# Designing a nanobody against holo-[acyl-carrier-protein] synthase

The target is holo-[acyl-carrier-protein] synthase from unclassified Gemmatimonadota.

Target sequence: MGTIGVGIDVVPVERVQEMLDRHGDRVLKRLFTPGELARATDLAHQALHLAGRLAAKEAAYKALSADGADLGIGWQSIEVERLADGRPQLVLHGPALARFRALGASRCHVSLSHDGGVAAAIVLIE

Starting nanobody, numbered sequentially along the chain: QVQLVESGGGLVQVGGSLRLSCVVSGSISRTDDMGWYRQAPGKRREMVADIIGRDLTEYAGSVKGRFTISRDNAKKTSYLQMNNVKPEDTGVYYCRLRSLGTYWGQGTQVTVSS

Co-folded model of the target and the binder:
Amino acid sequence: MGTIGVGIDVVPVERVQEMLDRHGDRVLKRLFTPGELARATDLAHQALHLAGRLAAKEAAYKALSADGADLGIGWQSIEVERLADGRPQLVLHGPALARFRALGASRCHVSLSHDGGVAAAIVLIE
Amino acid sequence: QVQLVESGGGLVQVGGSLRLSCVVSGSISRTDDMGWYRQAPGKRREMVADIIGRDLTEYAGSVKGRFTISRDNAKKTSYLQMNNVKPEDTGVYYCRLRSLGTYWGQGTQVTVSS
Repeated sequence: MGTIGVGIDVVPVERVQEMLDRHGDRVLKRLFTPGELARATDLAHQALHLAGRLAAKEAAYKALSADGADLGIGWQSIEVERLADGRPQLVLHGPALARFRALGASRCHVSLSHDGGVAAAIVLIE
Repeated sequence: QVQLVESGGGLVQVGGSLRLSCVVSGSISRTDDMGWYRQAPGKRREMVADIIGRDLTEYAGSVKGRFTISRDNAKKTSYLQMNNVKPEDTGVYYCRLRSLGTYWGQGTQVTVSS
């Protein structure tokens, strides 16, 4: 039992707002699952919440691909949920789940934080 | 310091092909957005193609199906493959990187001639 992979990512909130401004809602549907978008109903803070989810998705990808390999894991394969107590949890689908199992992993942890207009996430796989 | 250097511009005949390259000096992340913009004489600079994060691509309607954007993270390079070019594709093409900040290249001229 030990650490199989770790990933960290940082996403400026303004970058997400720029994505919306430049490309509209269609980019959101390609980056986020329907569940993630349904839970981002607070329009005043939408960019902040989505920046956190984007950071978590990329951090998870990095943790799953610690050797730098291109895994073909898409944005929809890594979903961020919130537990009843507000804590984030990752749900892996398709290629991401397959990779997780191939690594012999049993647990996936995520932590999110934001400050100063930047969202950060760390993912640890053991 | 992040610097972007475009290359590959020049004169191309209508219906022809041209490939633009943009090399980034400095640090780059696969979550950084990379893109190509263009400015025709007397017009505003407009998005041509974007790579959002690793591999999500978006295109201006006027170039969709004719242009392809790609990136090679090992070489810190984005490419714009321009096929079946038209006179309206003439302009200065700028490489864009969106990381923690926004960075632009100096631009490379593309001129489509009959």

Every structure and outcome here is a computed prediction, unconfirmed by experiment.

## Round 1: Asp55Ala + Arg98Lys

The binder's Asp55, in CDR2, hydrogen-bonds to target Trp75. Its Arg98, in CDR3, lies against target Arg15 and forms a salt bridge with Glu18. With alanine and lysine there, the design scores far below the start, which remains the running best. No reliable pose emerges, and either change could be responsible.

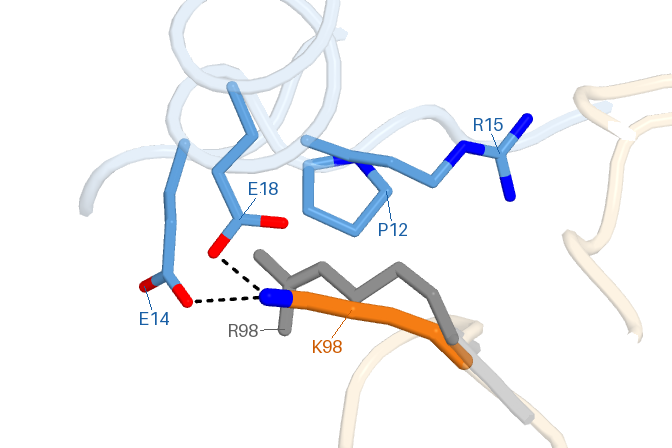
Arg98Lys near target Pro12, Glu14, Arg15 and Glu18, with the old side chain gray, the new one orange and target residues blue. Each close-up shows one of several predicted models, with close polar atoms joined by dashes; the text goes by what most predictions agree on, which may be fewer bonds.

## Round 2: Gly53Phe

Gly53, in the binder's CDR2, only grazes target Arg15 and Trp75. Phenylalanine scores above it and joins the running best. The ring meets target Val11, Arg15, Met19, Leu31, Leu54 and Trp75, while its backbone hydrogen-bonds to Trp75. Filling this largely hydrophobic pocket probably outweighs a lost hydrogen bond from binder Thr31 to target Asp9.

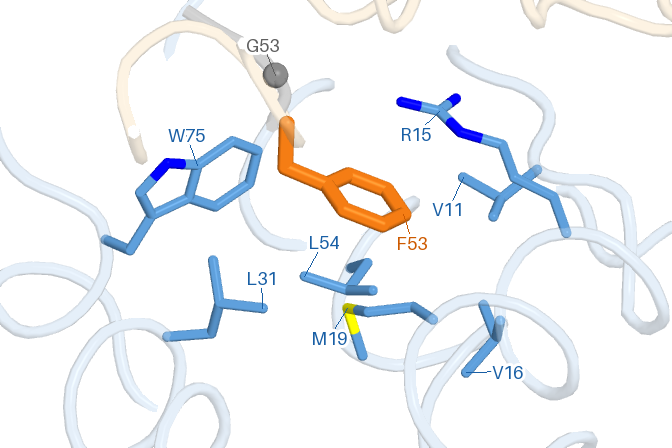
Gly53Phe among target Val11, Arg15, Val16, Met19, Leu31, Leu54 and Trp75.

## Round 3: Arg30Ile

The binder's CDR1 Arg30 forms a salt bridge with target Glu58 and rests on Tyr61. The isoleucine variant scores below the running best. It keeps the Tyr61 contact but cannot pair with the acid, a likely cause, and some CDR2 packing also disappears.

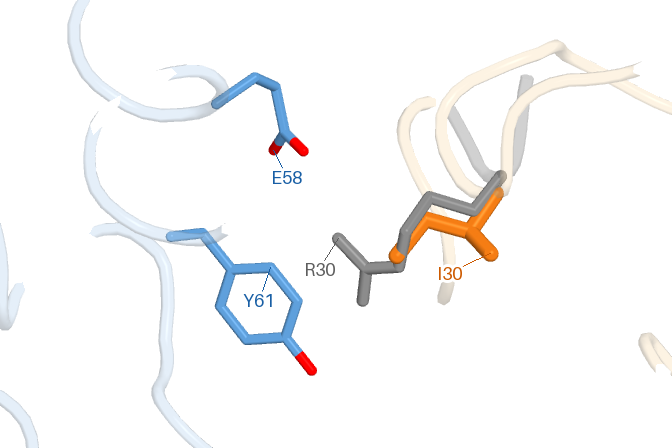
Arg30Ile beside target Glu58 and Tyr61.

## Round 4: Ser99Val

In CDR3, Ser99 brushes target Pro12 and Arg15. Valine here scores below the running best. It hardly reaches Pro12, while binder Phe53 loses target Val11 and binder Leu56 loses target Val27, so the cost may be indirect.

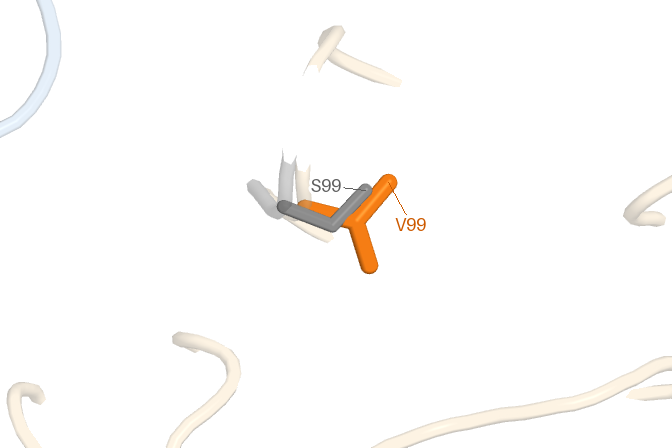
Ser99Val, with no target residue close enough to draw.

## Round 5: Asp33Asn

Asp33, in CDR1, makes a salt bridge with target Arg15. Its neutral counterpart, asparagine, scores below the running best. Asn33 merely rests against Arg15, but new salt bridges link binder Asp32 to Arg15 and binder Arg98 to target Glu14. The contacts leave the drop unexplained.

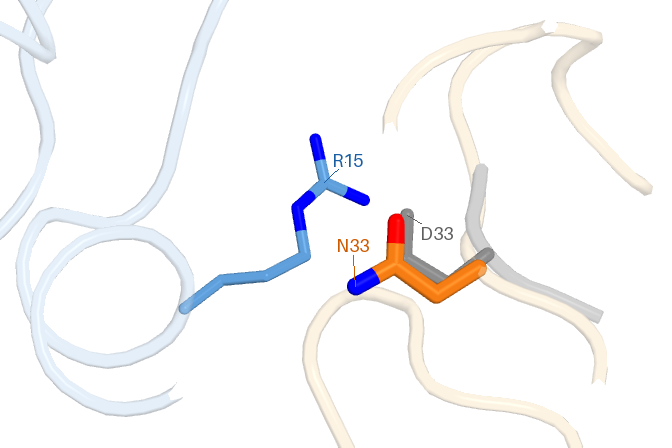
Asp33Asn beside target Arg15.

## Round 6: Ser29Arg + Leu100Tyr

CDR1's Ser29 has slight contact with target Asp9, and CDR3's Leu100 sits on target Pro12. Arginine and tyrosine together score about level with the running best, which stands. Tyr100 stays on Pro12. Arg29 forms a salt bridge with Asp9 but approaches target Arg15, so attraction and repulsion may cancel.

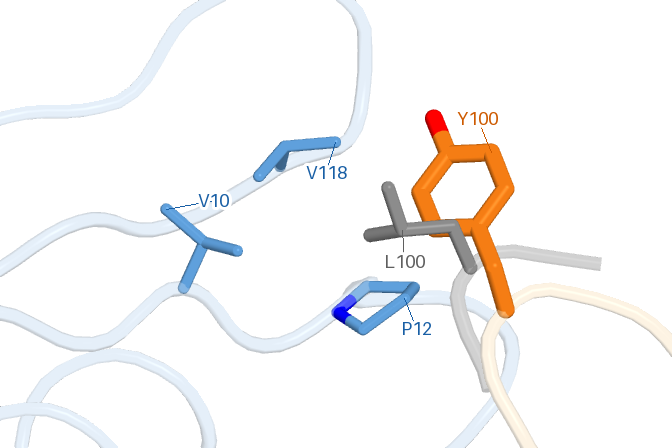
Leu100Tyr near target Val10, Pro12 and Val118.

## Round 7: Asp32Glu + Phe53Arg

The binder's Asp32, in CDR1, skims target Arg15, while Phe53 fills the hydrophobic pocket. With glutamate and arginine, the design scores below the running best. Glu32 remains peripheral. Arg53 pairs with target Asp9 but nears positive Arg15 and gives up Val11, Leu31 and Leu54, and binder Arg30 loses its salt bridge. A charge probably suits this pocket poorly, though neither change is isolated.

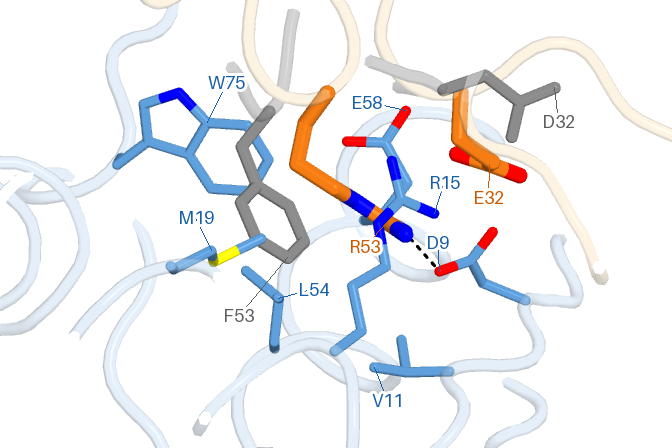
Phe53Arg + Asp32Glu with target Asp9, Val11, Arg15, Met19, Leu54, Glu58 and Trp75.

## Round 8: Leu100Ser

The binder's Leu100 lies on target Pro12. Shrinking it to serine scores much the same as the running best, and leucine stays. Ser100 scarcely reaches Pro12, which suggests that this contact contributes little.

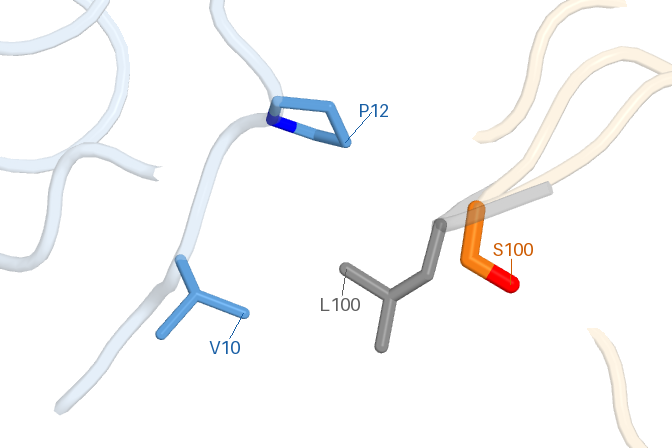
Leu100Ser near target Val10 and Pro12.

## Round 9: Asp33Ala + Leu100Phe

Alanine replaces the binder's Asp33, partner of target Arg15, and phenylalanine replaces Leu100, on target Pro12. The pair scores on a par with the running best and is not kept. Phe100 adds target Val10, and binder Asp32 again takes over the salt bridge. Either could offset the loss of Asp33, whose charge appears dispensable in this combination.

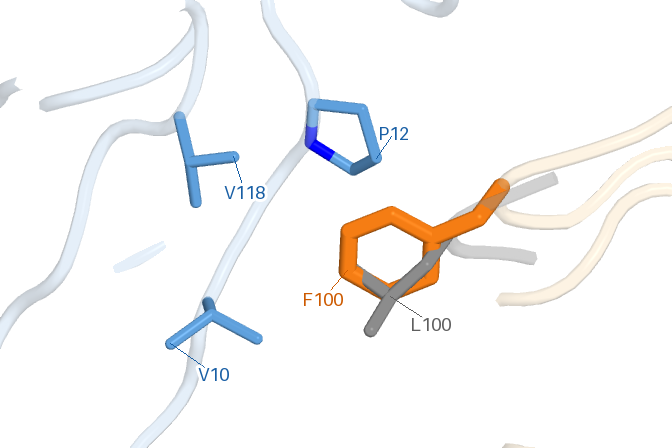
Leu100Phe beside target Val10, Pro12 and Val118.

## Round 10: Asp55Val

By now the binder's Asp55 has only marginal contact with target Trp75. Valine scores above the running best and is carried forward. It lies against target Arg30 and Leu31, with a backbone hydrogen bond to that arginine.

The pose also shifts. Binder Ser29 gains a hydrogen bond to target Asp9, and binder Arg30 gains others to target Glu58 and the Ile73 backbone, while bonds to target Arg22 from binder Tyr37 and Asp50 are lost. The benefit may owe more to this reseating than to valine's own packing.

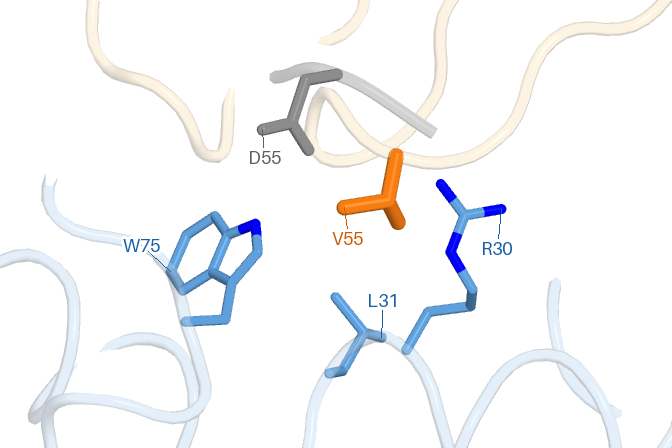
Asp55Val near target Arg30, Leu31 and Trp75.

## Round 11: Phe53Val + Glu58His

Phe53 occupies the pocket, and the binder's CDR2 Glu58 forms a salt bridge with target Arg22 and a hydrogen bond with His23. Far below the running best is where the valine and histidine pair scores. Val53 touches target Met19, Leu31 and Trp75 but loses Val11, Arg15, Val16 and Leu54. His58 only rests on target His23. An underfilled pocket and the missing polar bonds could both contribute.

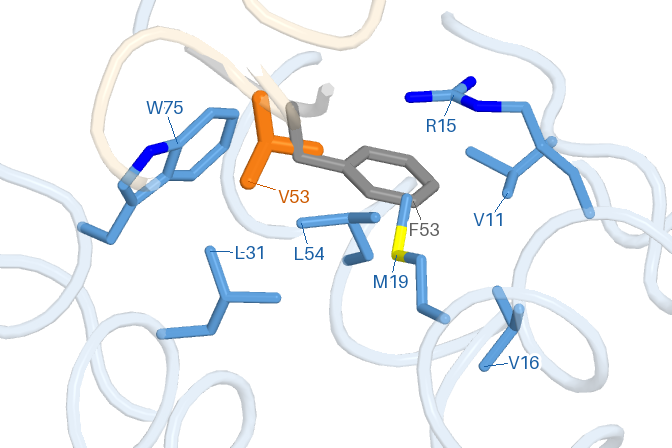
Phe53Val among target Val11, Arg15, Val16, Met19, Leu31, Leu54 and Trp75.

## Round 12: Arg30Leu

The binder's Arg30 now lies along target Glu58, Tyr61 and Trp75. It binds Glu58 through a salt bridge and a backbone hydrogen bond, and also hydrogen-bonds to the Ile73 backbone. Leucine scores far below the running best. It retains the backbone bond to Glu58 and some packing, but loses the salt bridge, Ile73 and Trp75. As with isoleucine, a hydrophobic chain apparently cannot replace arginine's reach and charge.

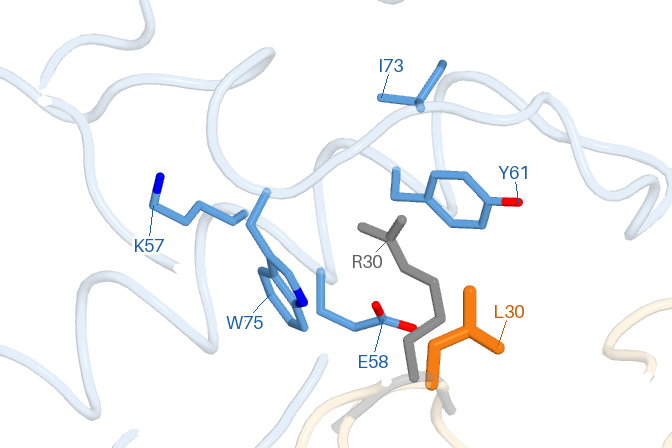
Arg30Leu with target Lys57, Glu58, Tyr61, Ile73 and Trp75.

## Round 13: Ser29Ala + Arg30Ser

Binder Ser29 hydrogen-bonds to target Asp9 and touches target Glu58, the salt-bridge partner of binder Arg30. Changing them to alanine and serine scores far below the running best. Ala29 loses the Asp9 bond. Ser30 hydrogen-bonds to Glu58, but the salt bridge and the Tyr61 and Ile73 contacts vanish. This fits a need for arginine, although Ala29 may share the cost.

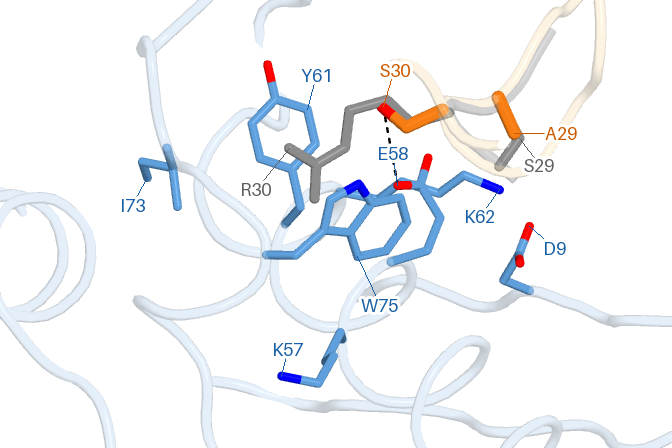
Arg30Ser + Ser29Ala near target Asp9, Glu58, Tyr61, Lys62, Ile73 and Trp75.

## Round 14: Arg98Asp

The binder's Arg98 pairs with target Glu18 and lies against Arg15 despite their like charges. Reversing its charge gives a design that scores far below the running best. Asp98 hardly meets Arg15 and loses Glu18, while binder Leu100 leaves target Pro12. Arginine's long reach to Glu18 seems worth the nearby repulsion.

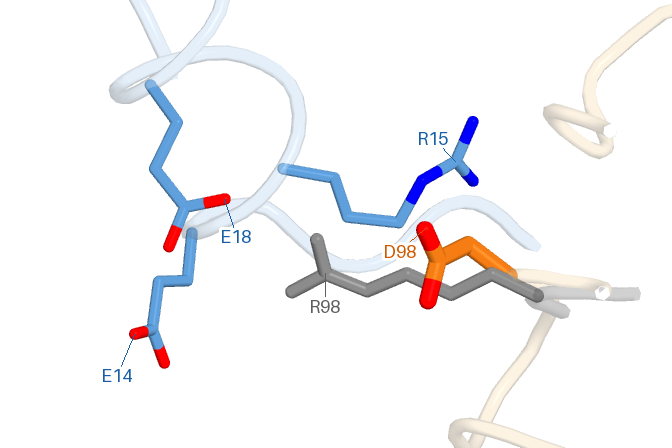
Arg98Asp near target Glu14, Arg15 and Glu18.

## Round 15: Arg54Asn + Val55Ser

In CDR2, Arg54 only brushes target Trp75, while Val55 contacts target Arg30 and Leu31. Asparagine and serine score above the running best, and both are kept. Asn54 stays peripheral, and Ser55 retains just the backbone hydrogen bond to target Arg30. Binder Thr31 gains target Leu54 and binder Phe53 regains Leu31, though binder Glu58 loses its hydrogen bond to target His23. The pair may let its neighbours settle deeper, but neither change can be credited alone.

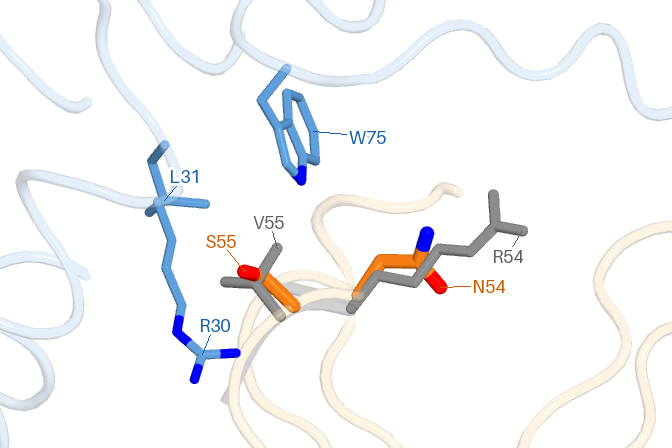
Val55Ser + Arg54Asn near target Arg30, Leu31 and Trp75.

## Round 16: Thr31Val + Leu56Val

CDR1's Thr31 nestles among target Asp9, Val11, Leu54, Glu58 and Trp75, hydrogen-bonding to Asp9 and, through its backbone, to Arg15. CDR2's Leu56 covers target His23, Arg26, Val27 and Arg30. With valine at both positions, the design scores far below the running best. The pose is too uncertain to read, so the lost hydroxyl and the shortened leucine remain only plausible causes.

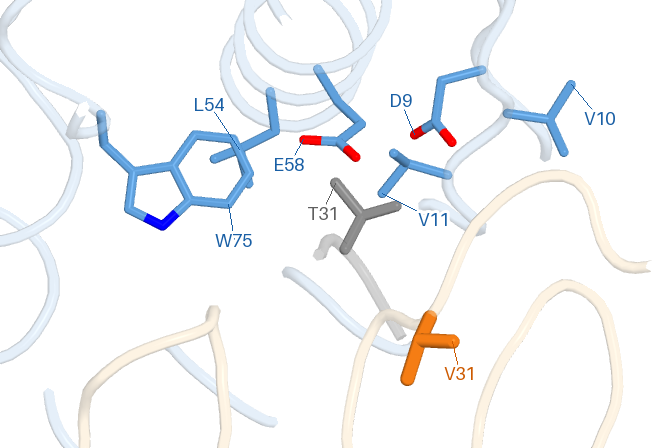
Thr31Val laid onto the earlier design's pose, with target Asp9, Val10, Val11, Leu54, Glu58 and Trp75.

## Round 17: Asn54Ile

The binder's Asn54 sits at the fringe of target Trp75. Isoleucine scores below the running best. It does pack against Trp75, and hydrogen bonds appear from binder Ser55 to Trp75 and from binder Glu58 to target His23. These gains do not account for the decline.

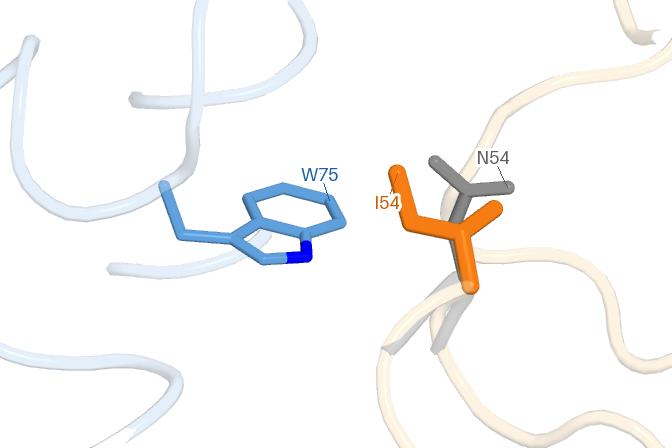
Asn54Ile beside target Trp75.

## Round 18: Thr31Asp

Binder Thr31 hydrogen-bonds to target Asp9 and lies against Val11, Leu54, Glu58 and Trp75. The aspartate variant scores far below the running best. It loses the Asp9 bond and the Val11 and Leu54 contacts, and places a negative charge near both Asp9 and Glu58. Repulsion in this tight site is the likely penalty.

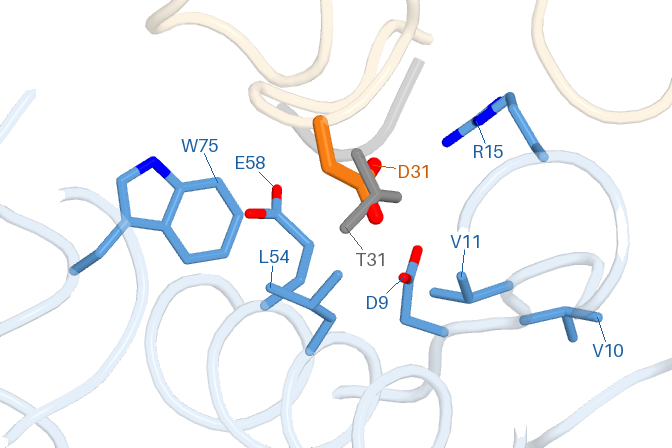
Thr31Asp among target Asp9, Val11, Arg15, Leu54, Glu58 and Trp75.

## The final design and the target's preferences

The overall best comes from round 15 and carries Gly53Phe + Arg54Asn + Asp55Ser. It scores far above the start, with a confidently predicted interface.

Final sequence: QVQLVESGGGLVQVGGSLRLSCVVSGSISRTDDMGWYRQAPGKRREMVADIIFNSLTEYAGSVKGRFTISRDNAKKTSYLQMNNVKPEDTGVYYCRLRSLGTYWGQGTQVTVSS

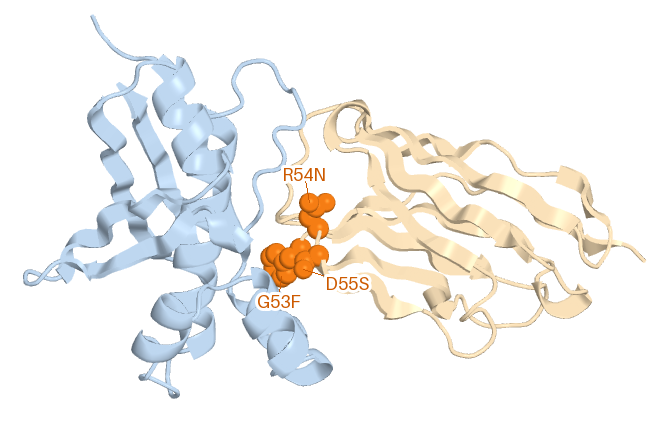
The final complex, with the target pale blue, the binder pale orange and side chains that differ from the start as orange spheres.

The predictions favor a large hydrophobic side chain at binder position 53, where phenylalanine fills the pocket lined by target Val11, Met19, Leu31 and Leu54. They favor arginine at binder position 30, reaching target Glu58, Tyr61 and Ile73, and at 98, reaching target Glu18. Position 31 suits threonine, small and neutral with a hydroxyl for target Asp9.

Binder positions 54 and 55 do best with the small polar pair asparagine and serine. Ser29 and Leu56 add a hydrogen bond and packing, respectively, though neither is tested alone. Position 100 appears tolerant of varied side chains.

The predictions disfavor an acid at binder position 31 or 98, hydrophobic replacements for Arg30, isoleucine at 54, valine at 99 and asparagine at 33. Paired changes also caution against shrinking or charging Phe53.